The target was NrdH-redoxin from a Chloroflexota bacterium.

Target sequence: MNNSDIKFYTATWCGYCQSLKAFMDRNEINYSSFDIDENPDKIDDLYKYQNGGRTIPMLVYSDDDHQVNPKPNDVLKKIQSLN

Starting nanobody, numbered sequentially rather than by an antibody scheme: QVQLQESGGGLVQAGGSLRLSCAASGNISGIHIMGWYRQAPGKERELVASIASSGKTYYADSVKGRFTISRDNAKNTVYLQMNSLKPEDTAVYYCAAFEFRFLSGPSRAAKITVYWGQGTQVTVSS

Co-folded model of the target and the binder:
Amino acid sequence: MNNSDIKFYTATWCGYCQSLKAFMDRNEINYSSFDIDENPDKIDDLYKYQNGGRTIPMLVYSDDDHQVNPKPNDVLKKIQSLN
Amino acid sequence: QVQLQESGGGLVQAGGSLRLSCAASGNISGIHIMGWYRQAPGKERELVASIASSGKTYYADSVKGRFTISRDNAKNTVYLQMNSLKPEDTAVYYCAAFEFRFLSGPSRAAKITVYWGQGTQVTVSS
């Protein structure tokens, strides 16, 4: 898998966020987590990337592209495109 | 809908203190974080402090040790105690409440909606 510096916007109470985390861990995808309860200032990042939306989970890739609530296959396709 | 009412702003000398209050009303069941942003002239609005329903707090580096956020759950009110005020703290302070909604269906993503107060001016003179 590509070792892109992926930023993962998440919260422990978000069920799909946890499912996406498990998928990424299982596939040895590296990421840095920003839990919005620990880092509420990161809610502003959601707003900026999403043009006013504030939905989690969100991934931000090394090329500054983002995905909101992505399917596992979309994550893999994006990582492959960065190679 | 959520309504936020701020109070406690004003003019104070450097080194002084102010206490801001923000009372939430309406359909507040989905509100899990409340706090304050501030916006100085010519600058972007920035998060100053927040408190989660769990009691967990956040402070911007610029206010740590000087500002304290607290919550009175019975009144659905948050307070920002602002001590050792500096002219750089001069701004309009906006109460914010963060509503968390879970999207239905298999995705179960979470959407965050922010409600804003009307703002209260804090002016710190040297």

All structures and changes in binding here were computed, not measured.

## Design 1

The nanobody's CDR3 received phenylalanine in place of Arg108, which grazed the target's Cys14 and Tyr16, and tyrosine in place of Val114, which rested against the target's Arg54. Binding-wise, the variant was predicted to be impaired, so the starting sequence remained the parent. It could not be placed reliably on the target, and either ring might have been responsible.

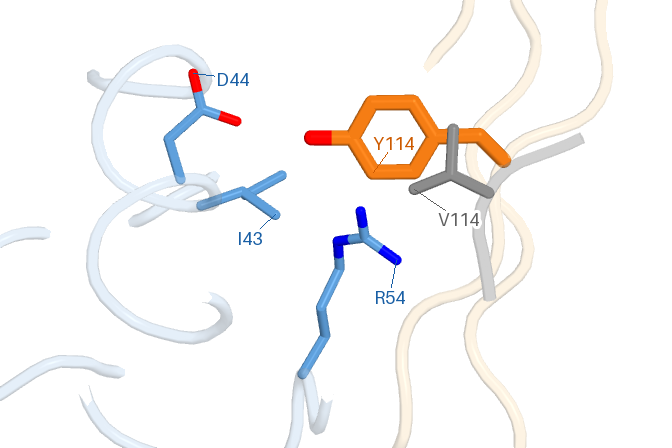
Tyrosine in place of Val114 near target Ile43, Asp44 and Arg54, with the old side chain gray, the new one orange and target residues blue. In every panel, a dashed line is a polar contact in that particular model; only those that persist from model to model count as bonds in the text.

## Design 2

CDR3 took asparagine in place of Phe100, arginine in place of Ser107 and glutamate in place of Ile112. On the target, Phe100 had touched Trp13 and Ile36, Ser107 had brushed Tyr16 and Asn69, and Ile112 had met Ile36, Ile43 and Arg54, with a backbone hydrogen bond to the last. The combination was worth a look because it sharply impaired predicted binding. No dependable complex emerged, perhaps because polar groups now faced a largely hydrophobic surface.

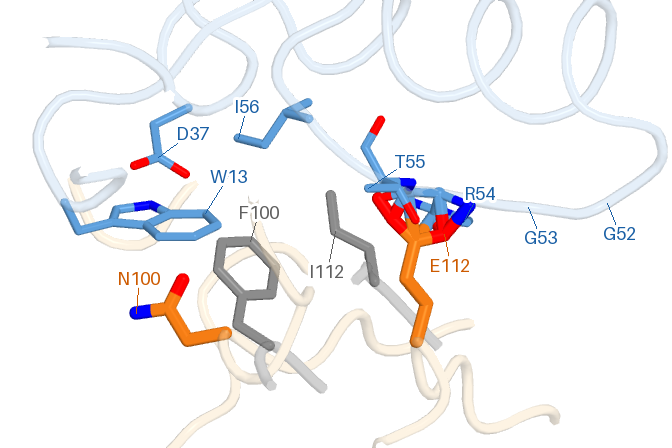
Glutamate in place of Ile112 and asparagine in place of Phe100, near target Trp13, Asp37, Arg54 and Ile56.

## Design 3

This design had valine in place of Phe100 and isoleucine in place of Ala110. Both old residues touched the target's Trp13; Phe100 also reached its Ile36, and Ala110 lay against its Ile56, backbones hydrogen-bonded. The change seemed to help in the model, and this became the parent.

Ile110 kept alanine's contacts and added the target's Cys14, while Val100 held only Trp13, now joined by the nanobody's His32. Nanobody Tyr37 lost its packing against target Asp44, as did Ile112 against target Ile36 and Ile43. Better filling around Trp13 may have outweighed those losses, though neither replacement was tested alone.

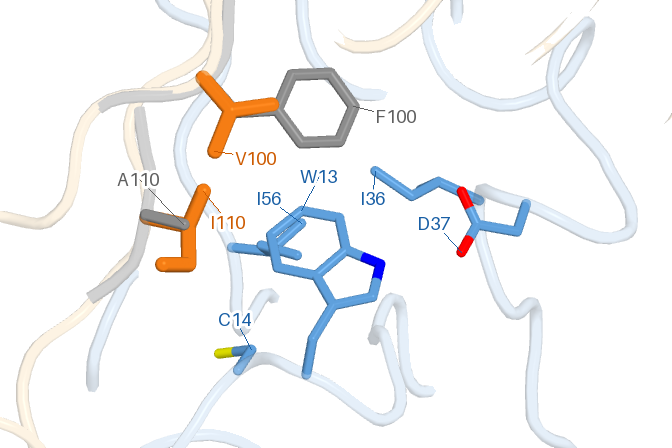
Isoleucine in place of Ala110 and valine in place of Phe100, near target Trp13, Cys14, Ile36 and Ile56.

## Design 4

Next came tyrosine in place of Pro106, a CDR3 residue with no consistent target contact. The model suggested that affinity stayed about where it was, and the parent was kept. Tyrosine found no lasting partner either, which probably explained the indifference.

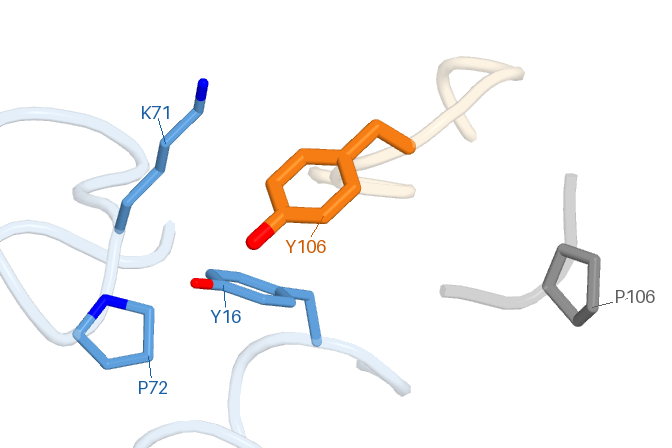
Tyrosine in place of Pro106 near target Tyr16, Lys71 and Pro72, with the old binder laid onto the new pose.

## Design 5

This design carried valine in place of Ile33 in CDR1 and methionine in place of Tyr58 in CDR2. Ile33 had skimmed the target's Ile36, Asp37 and Ile43, while Tyr58 lay against its Pro40 and Asp41. Predicted binding was severely impaired, and the variant's placement was uncertain. Aromatic rings sit well against proline, so losing Tyr58 was a plausible but unproven cause.

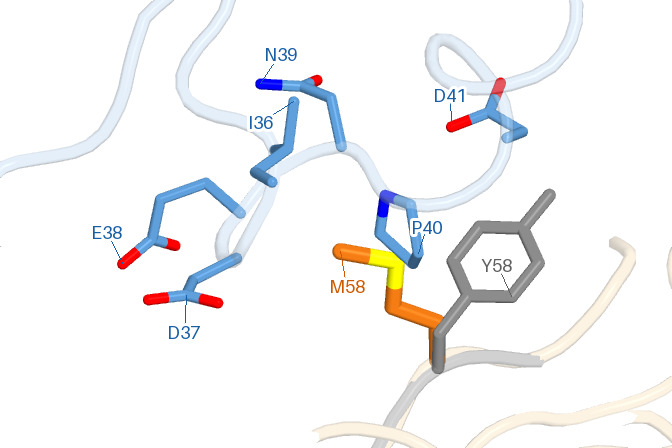
Methionine in place of Tyr58 near target Pro40 and Asp41, with the variant laid onto the earlier design's pose.

## Design 6

Here the nanobody had arginine in place of Lys56, CDR2's salt-bridge partner for target Glu38, and alanine in place of Ser107, which grazed target Tyr16. The notable thing was that predicted binding hardly moved, so the parent stayed. Arg56 leaned on target Asp37 instead, and Ala107 brushed target Tyr16 and Asn69. The salt bridge was apparently dispensable.

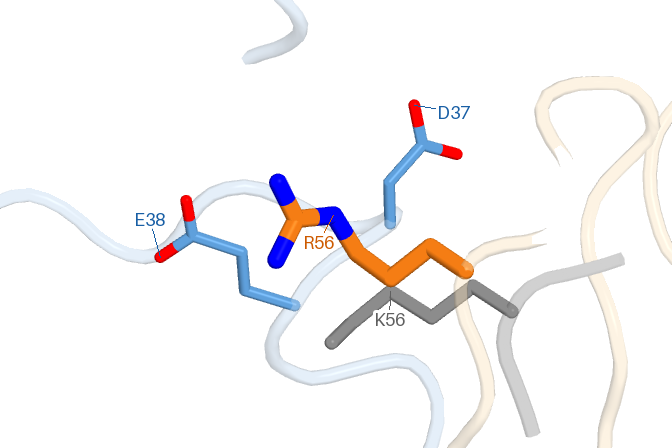
Arginine in place of Lys56, beside target Asp37 and Glu38.

## Design 7

The replacements were serine in place of Tyr58, proline in place of Ser107 and leucine in place of Ile110. On the target, the old residues had respectively covered Pro40 and Asp41, grazed Tyr16, and engaged Trp13, Cys14 and Ile56. The change seemed to hurt predicted binding badly.

Leu110 kept the same partners, and Pro107 settled against target Tyr16 with a backbone hydrogen bond to target Asn69. Ser58, however, only skimmed target Glu38 and Pro40, and nanobody Ile112 traded packing against target Arg54 for Ile36. The missing ring at 58 was again a suspect.

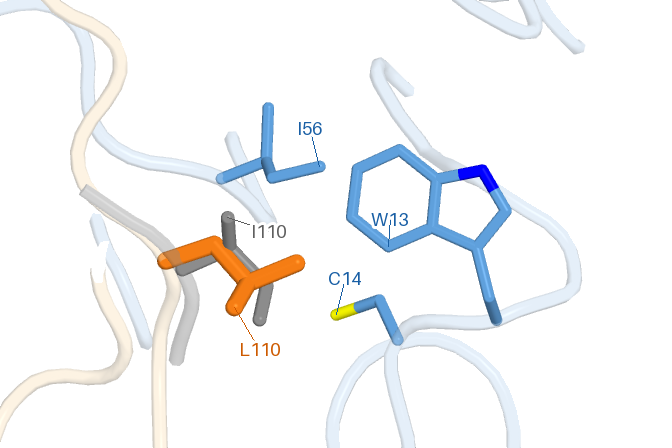
Leucine in place of Ile110, with target Trp13, Cys14 and Ile56.

## Design 8

The sole replacement was isoleucine in place of Val100, which sat against target Trp13. The model left affinity essentially where it was, and valine stayed. Isoleucine touched the same tryptophan, its extra carbon apparently adding nothing useful.

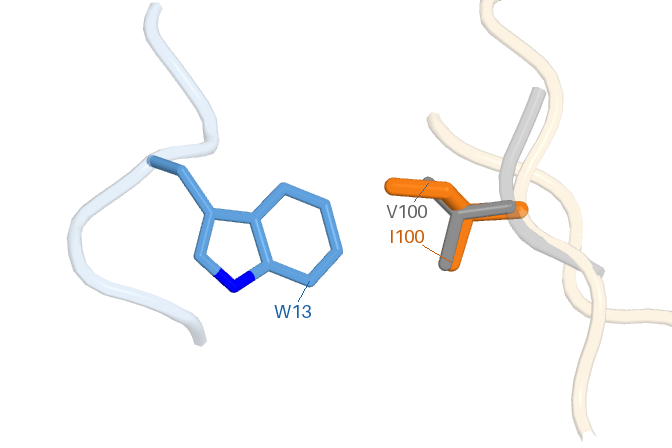
Isoleucine in place of Val100, beside target Trp13.

## Design 9

This design had lysine in place of Ile33, isoleucine in place of Ser50 in CDR2, and isoleucine in place of Ser107. The old contacts were all faint: Ile33 with target Ile36, Asp37 and Ile43, Ser50 with target Pro40, and Ser107 with target Tyr16. Binding-wise, the variant was computed to be greatly impaired.

Yet Lys33 formed a salt bridge with target Asp37 and Ile50 pressed against Pro40, while Ile107 made no regular contact. These contacts did not explain so large a drop.

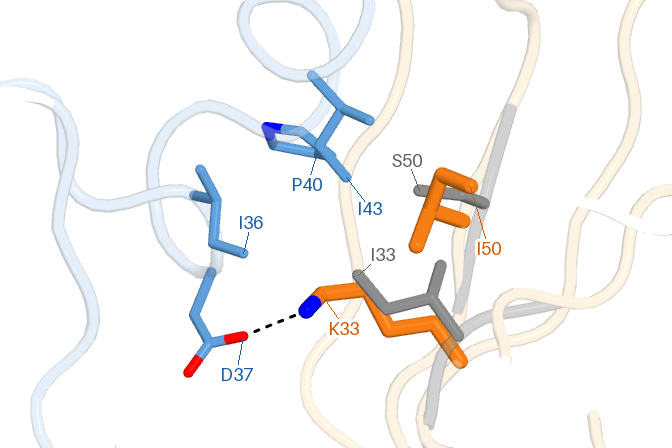
Lysine in place of Ile33 and isoleucine in place of Ser50, near target Ile36, Asp37, Pro40 and Ile43.

## Design 10

The nanobody received leucine in place of Lys56, glycine in place of Arg108 and glutamate in place of Lys111. Lys56 had paired with target Glu38, Arg108 had grazed target Tyr16, and Lys111 had brushed target Arg54 and Thr55. This set deserved attention because it improved predicted binding, and it became the parent.

Leu56 lay against target Asp37 and Glu38, while Glu111 remained peripheral. Gly108 and neighboring Ser107 both formed backbone hydrogen bonds with Tyr16. Glycine may have let the loop approach more closely, and removing positive charge near Arg54 may have helped, but the contributions could not be separated.

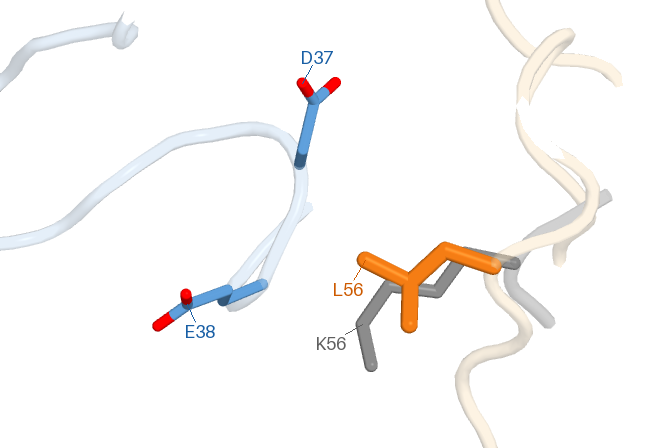
Leucine in place of Lys56, beside target Asp37 and Glu38.

## Design 11

Next were asparagine in place of Leu56, which touched target Asp37 and Glu38, and asparagine in place of Glu111, which skimmed target Arg54 and Thr55. The change seemed to hurt in the model. Asn111 gained a hydrogen bond to Thr55, but Asn56 made no stable contact and nanobody His32 lost its packing against Asp37. Position 56 may have needed more nonpolar surface than asparagine offered.

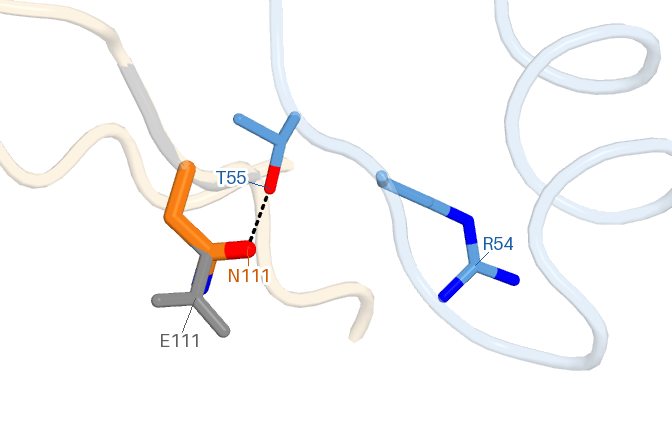
Asparagine in place of Glu111, beside target Arg54 and Thr55.

## Design 12

This design had only methionine in place of Ile33, which lightly touched target Ile36, Asp37, Pro40 and Ile43. The model suggested higher affinity than before, making this the parent. Met33 rested firmly against Pro40, although nanobody His32 no longer packed against Asp37. The longer, flexible side chain probably reached a nonpolar surface that branched isoleucine could only graze.

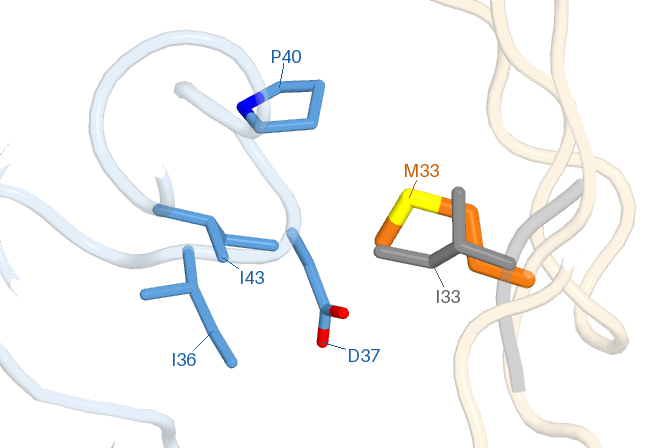
Methionine in place of Ile33, near target Ile36, Asp37, Pro40 and Ile43.

## Design 13

CDR3 took arginine in place of Phe102, which lay against target Trp13. Predicted binding was about unchanged, and phenylalanine was retained. Arg102 found no steady partner, and nanobody Gly108 lost its hydrogen bond to target Tyr16. Neither contact, it appeared, was essential on this background.

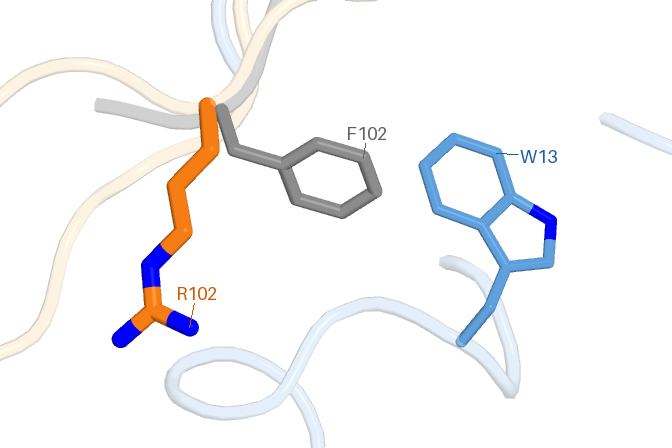
Arginine in place of Phe102, near target Trp13.

## Design 14

The replacements were phenylalanine in place of Tyr58, glutamine in place of Ser107 and threonine in place of Ala109. On the target, Tyr58 had covered Pro40 and Asp41, Ser107 had grazed Tyr16, and Ala109 had touched Asn69. The result was instructive because predicted binding was impaired.

Phe58 kept tyrosine's partners, Gln107 leaned on Tyr16 and Thr109 added target Thr55, but nanobody Gly108 lost its bond to Tyr16. Bulkier neighbors may have shifted the loop, though the missing hydroxyl at 58 could also have mattered.

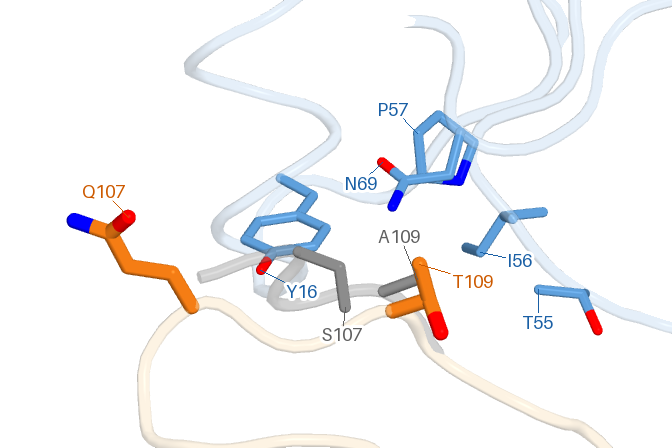
Threonine in place of Ala109 and glutamine in place of Ser107, near target Tyr16, Thr55 and Asn69.

## Design 15

This design had asparagine in place of Ser50, which brushed target Pro40, and leucine in place of Ile112, which lay against target Arg54, backbones hydrogen-bonded. The change seemed to do nothing in the model, so the parent stayed.

Asn50 met Pro40, and Leu112 kept Arg54 while reaching target Ile36 and Ile43. Nanobody His32 gained contacts with target Trp13 and Asp37, Met33 moved from Pro40 to Asp37, and Phe102 left Trp13. Gains and losses may have canceled.

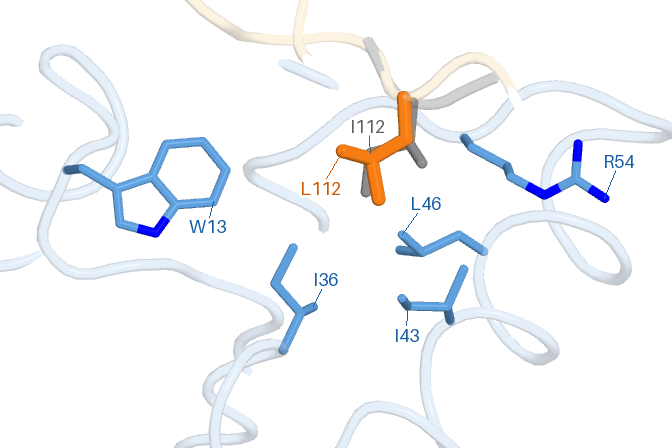
Leucine in place of Ile112, near target Ile36, Ile43 and Arg54.

## Design 16

CDR3 received phenylalanine in place of Ser107, which grazed target Tyr16, and leucine in place of Gly108, whose backbone bonded to it. The model put affinity lower than before. Phe107 lay against Tyr16, but Leu108 only brushed it and lost the hydrogen bond, suggesting that added bulk disturbed the loop's approach.

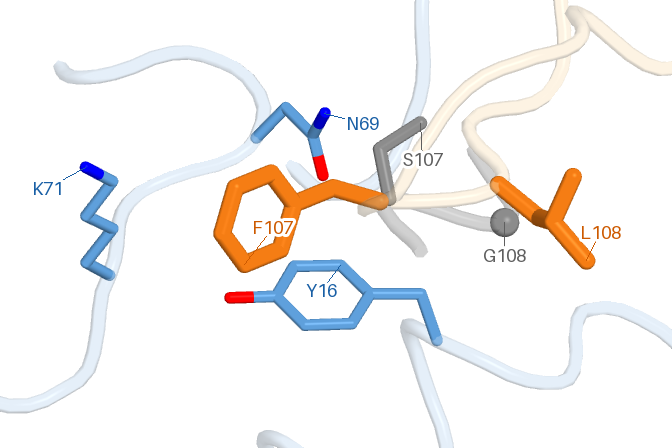
Phenylalanine in place of Ser107 and leucine in place of Gly108, near target Tyr16, Asn69 and Lys71.

## Design 17

Here the nanobody had tryptophan in place of Gly108 and glutamine in place of Ile112, residues that formed backbone bonds with target Tyr16 and Arg54 respectively. Binding-wise, the variant was predicted to be heavily impaired, with no trustworthy bound arrangement. Bulk at 108, polarity at 112, or both could have been responsible.

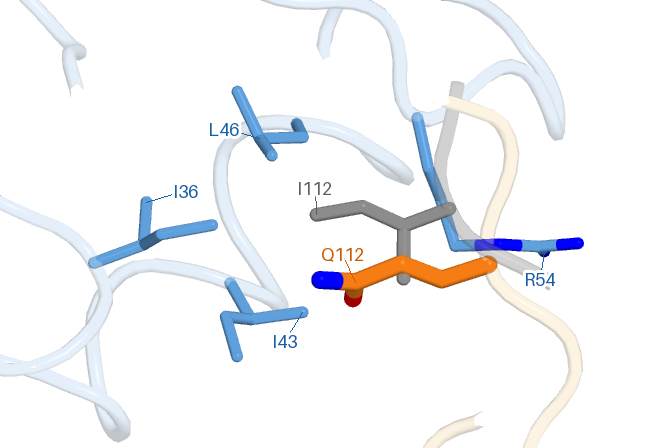
Glutamine in place of Ile112, near target Ile36, Ile43, Leu46 and Arg54.

## Design 18

This design had asparagine in place of Tyr58, which covered target Pro40 and Asp41, and aspartate in place of Ile112, which held target Arg54. The pair was telling because it drastically impaired predicted binding. No reliable complex was obtained. Although aspartate could in principle pair with Arg54, the nearby nonpolar side chains probably suited it poorly, and the ring at 58 was gone too.

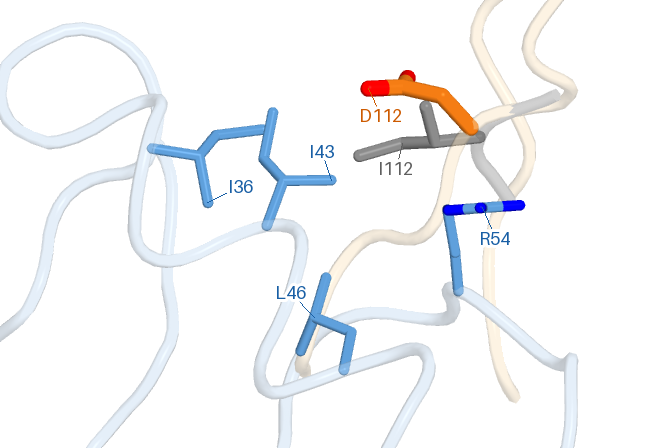
Aspartate in place of Ile112 near target Ile36, Ile43, Leu46 and Arg54, with the variant laid onto the earlier design's pose.

## What the predictions favored

Design 12 was the best overall, with a confidently modelled interface and far better predicted binding than the start. Its new residues were Met33, Leu56, Val100, Gly108, Ile110 and Glu111.

Its sequence: QVQLQESGGGLVQAGGSLRLSCAASGNISGIHMMGWYRQAPGKERELVASIASSGLTYYADSVKGRFTISRDNAKNTVYLQMNSLKPEDTAVYYCAAFEVRFLSGPSGAIEITVYWGQGTQVTVSS

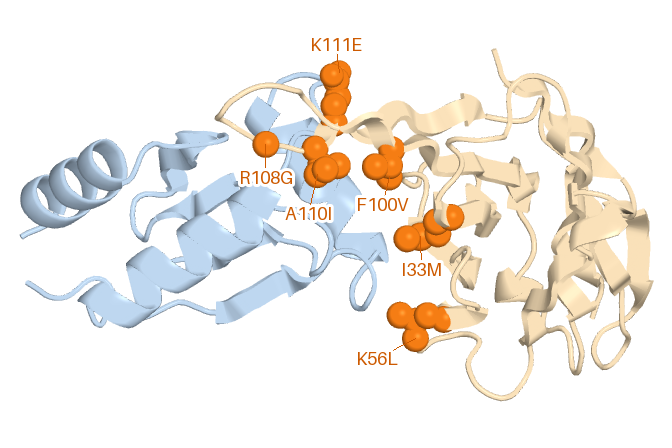
The final complex, with the target pale blue, the nanobody pale orange and side chains that differ from the start as orange spheres.

The predictions favored hydrophobic cover around the target's Trp13, Cys14 and Ile56, supplied by isoleucine at nanobody position 110 and valine or isoleucine at 100. They favored isoleucine or leucine at 112, backbone-bonded to target Arg54, and small residues at 107 to 109, with glycine at 108 beside target Tyr16. Around target Pro40, they favored methionine at 33, the only gain traced to a single replacement, and tyrosine at 58, with leucine at 56 against target Asp37. The nanobody's Tyr37, Leu47 and Phe98 also met the target's Pro40-to-Asp44 stretch but were never varied, while positions 102 and 106 tolerated the replacements tried.

The things to avoid, all inferred from combined replacements, were polar or acidic side chains at 112, giving up Tyr58, and large hydrophobic residues at 108. A new salt bridge or hydrogen bond was no guarantee of better predicted binding.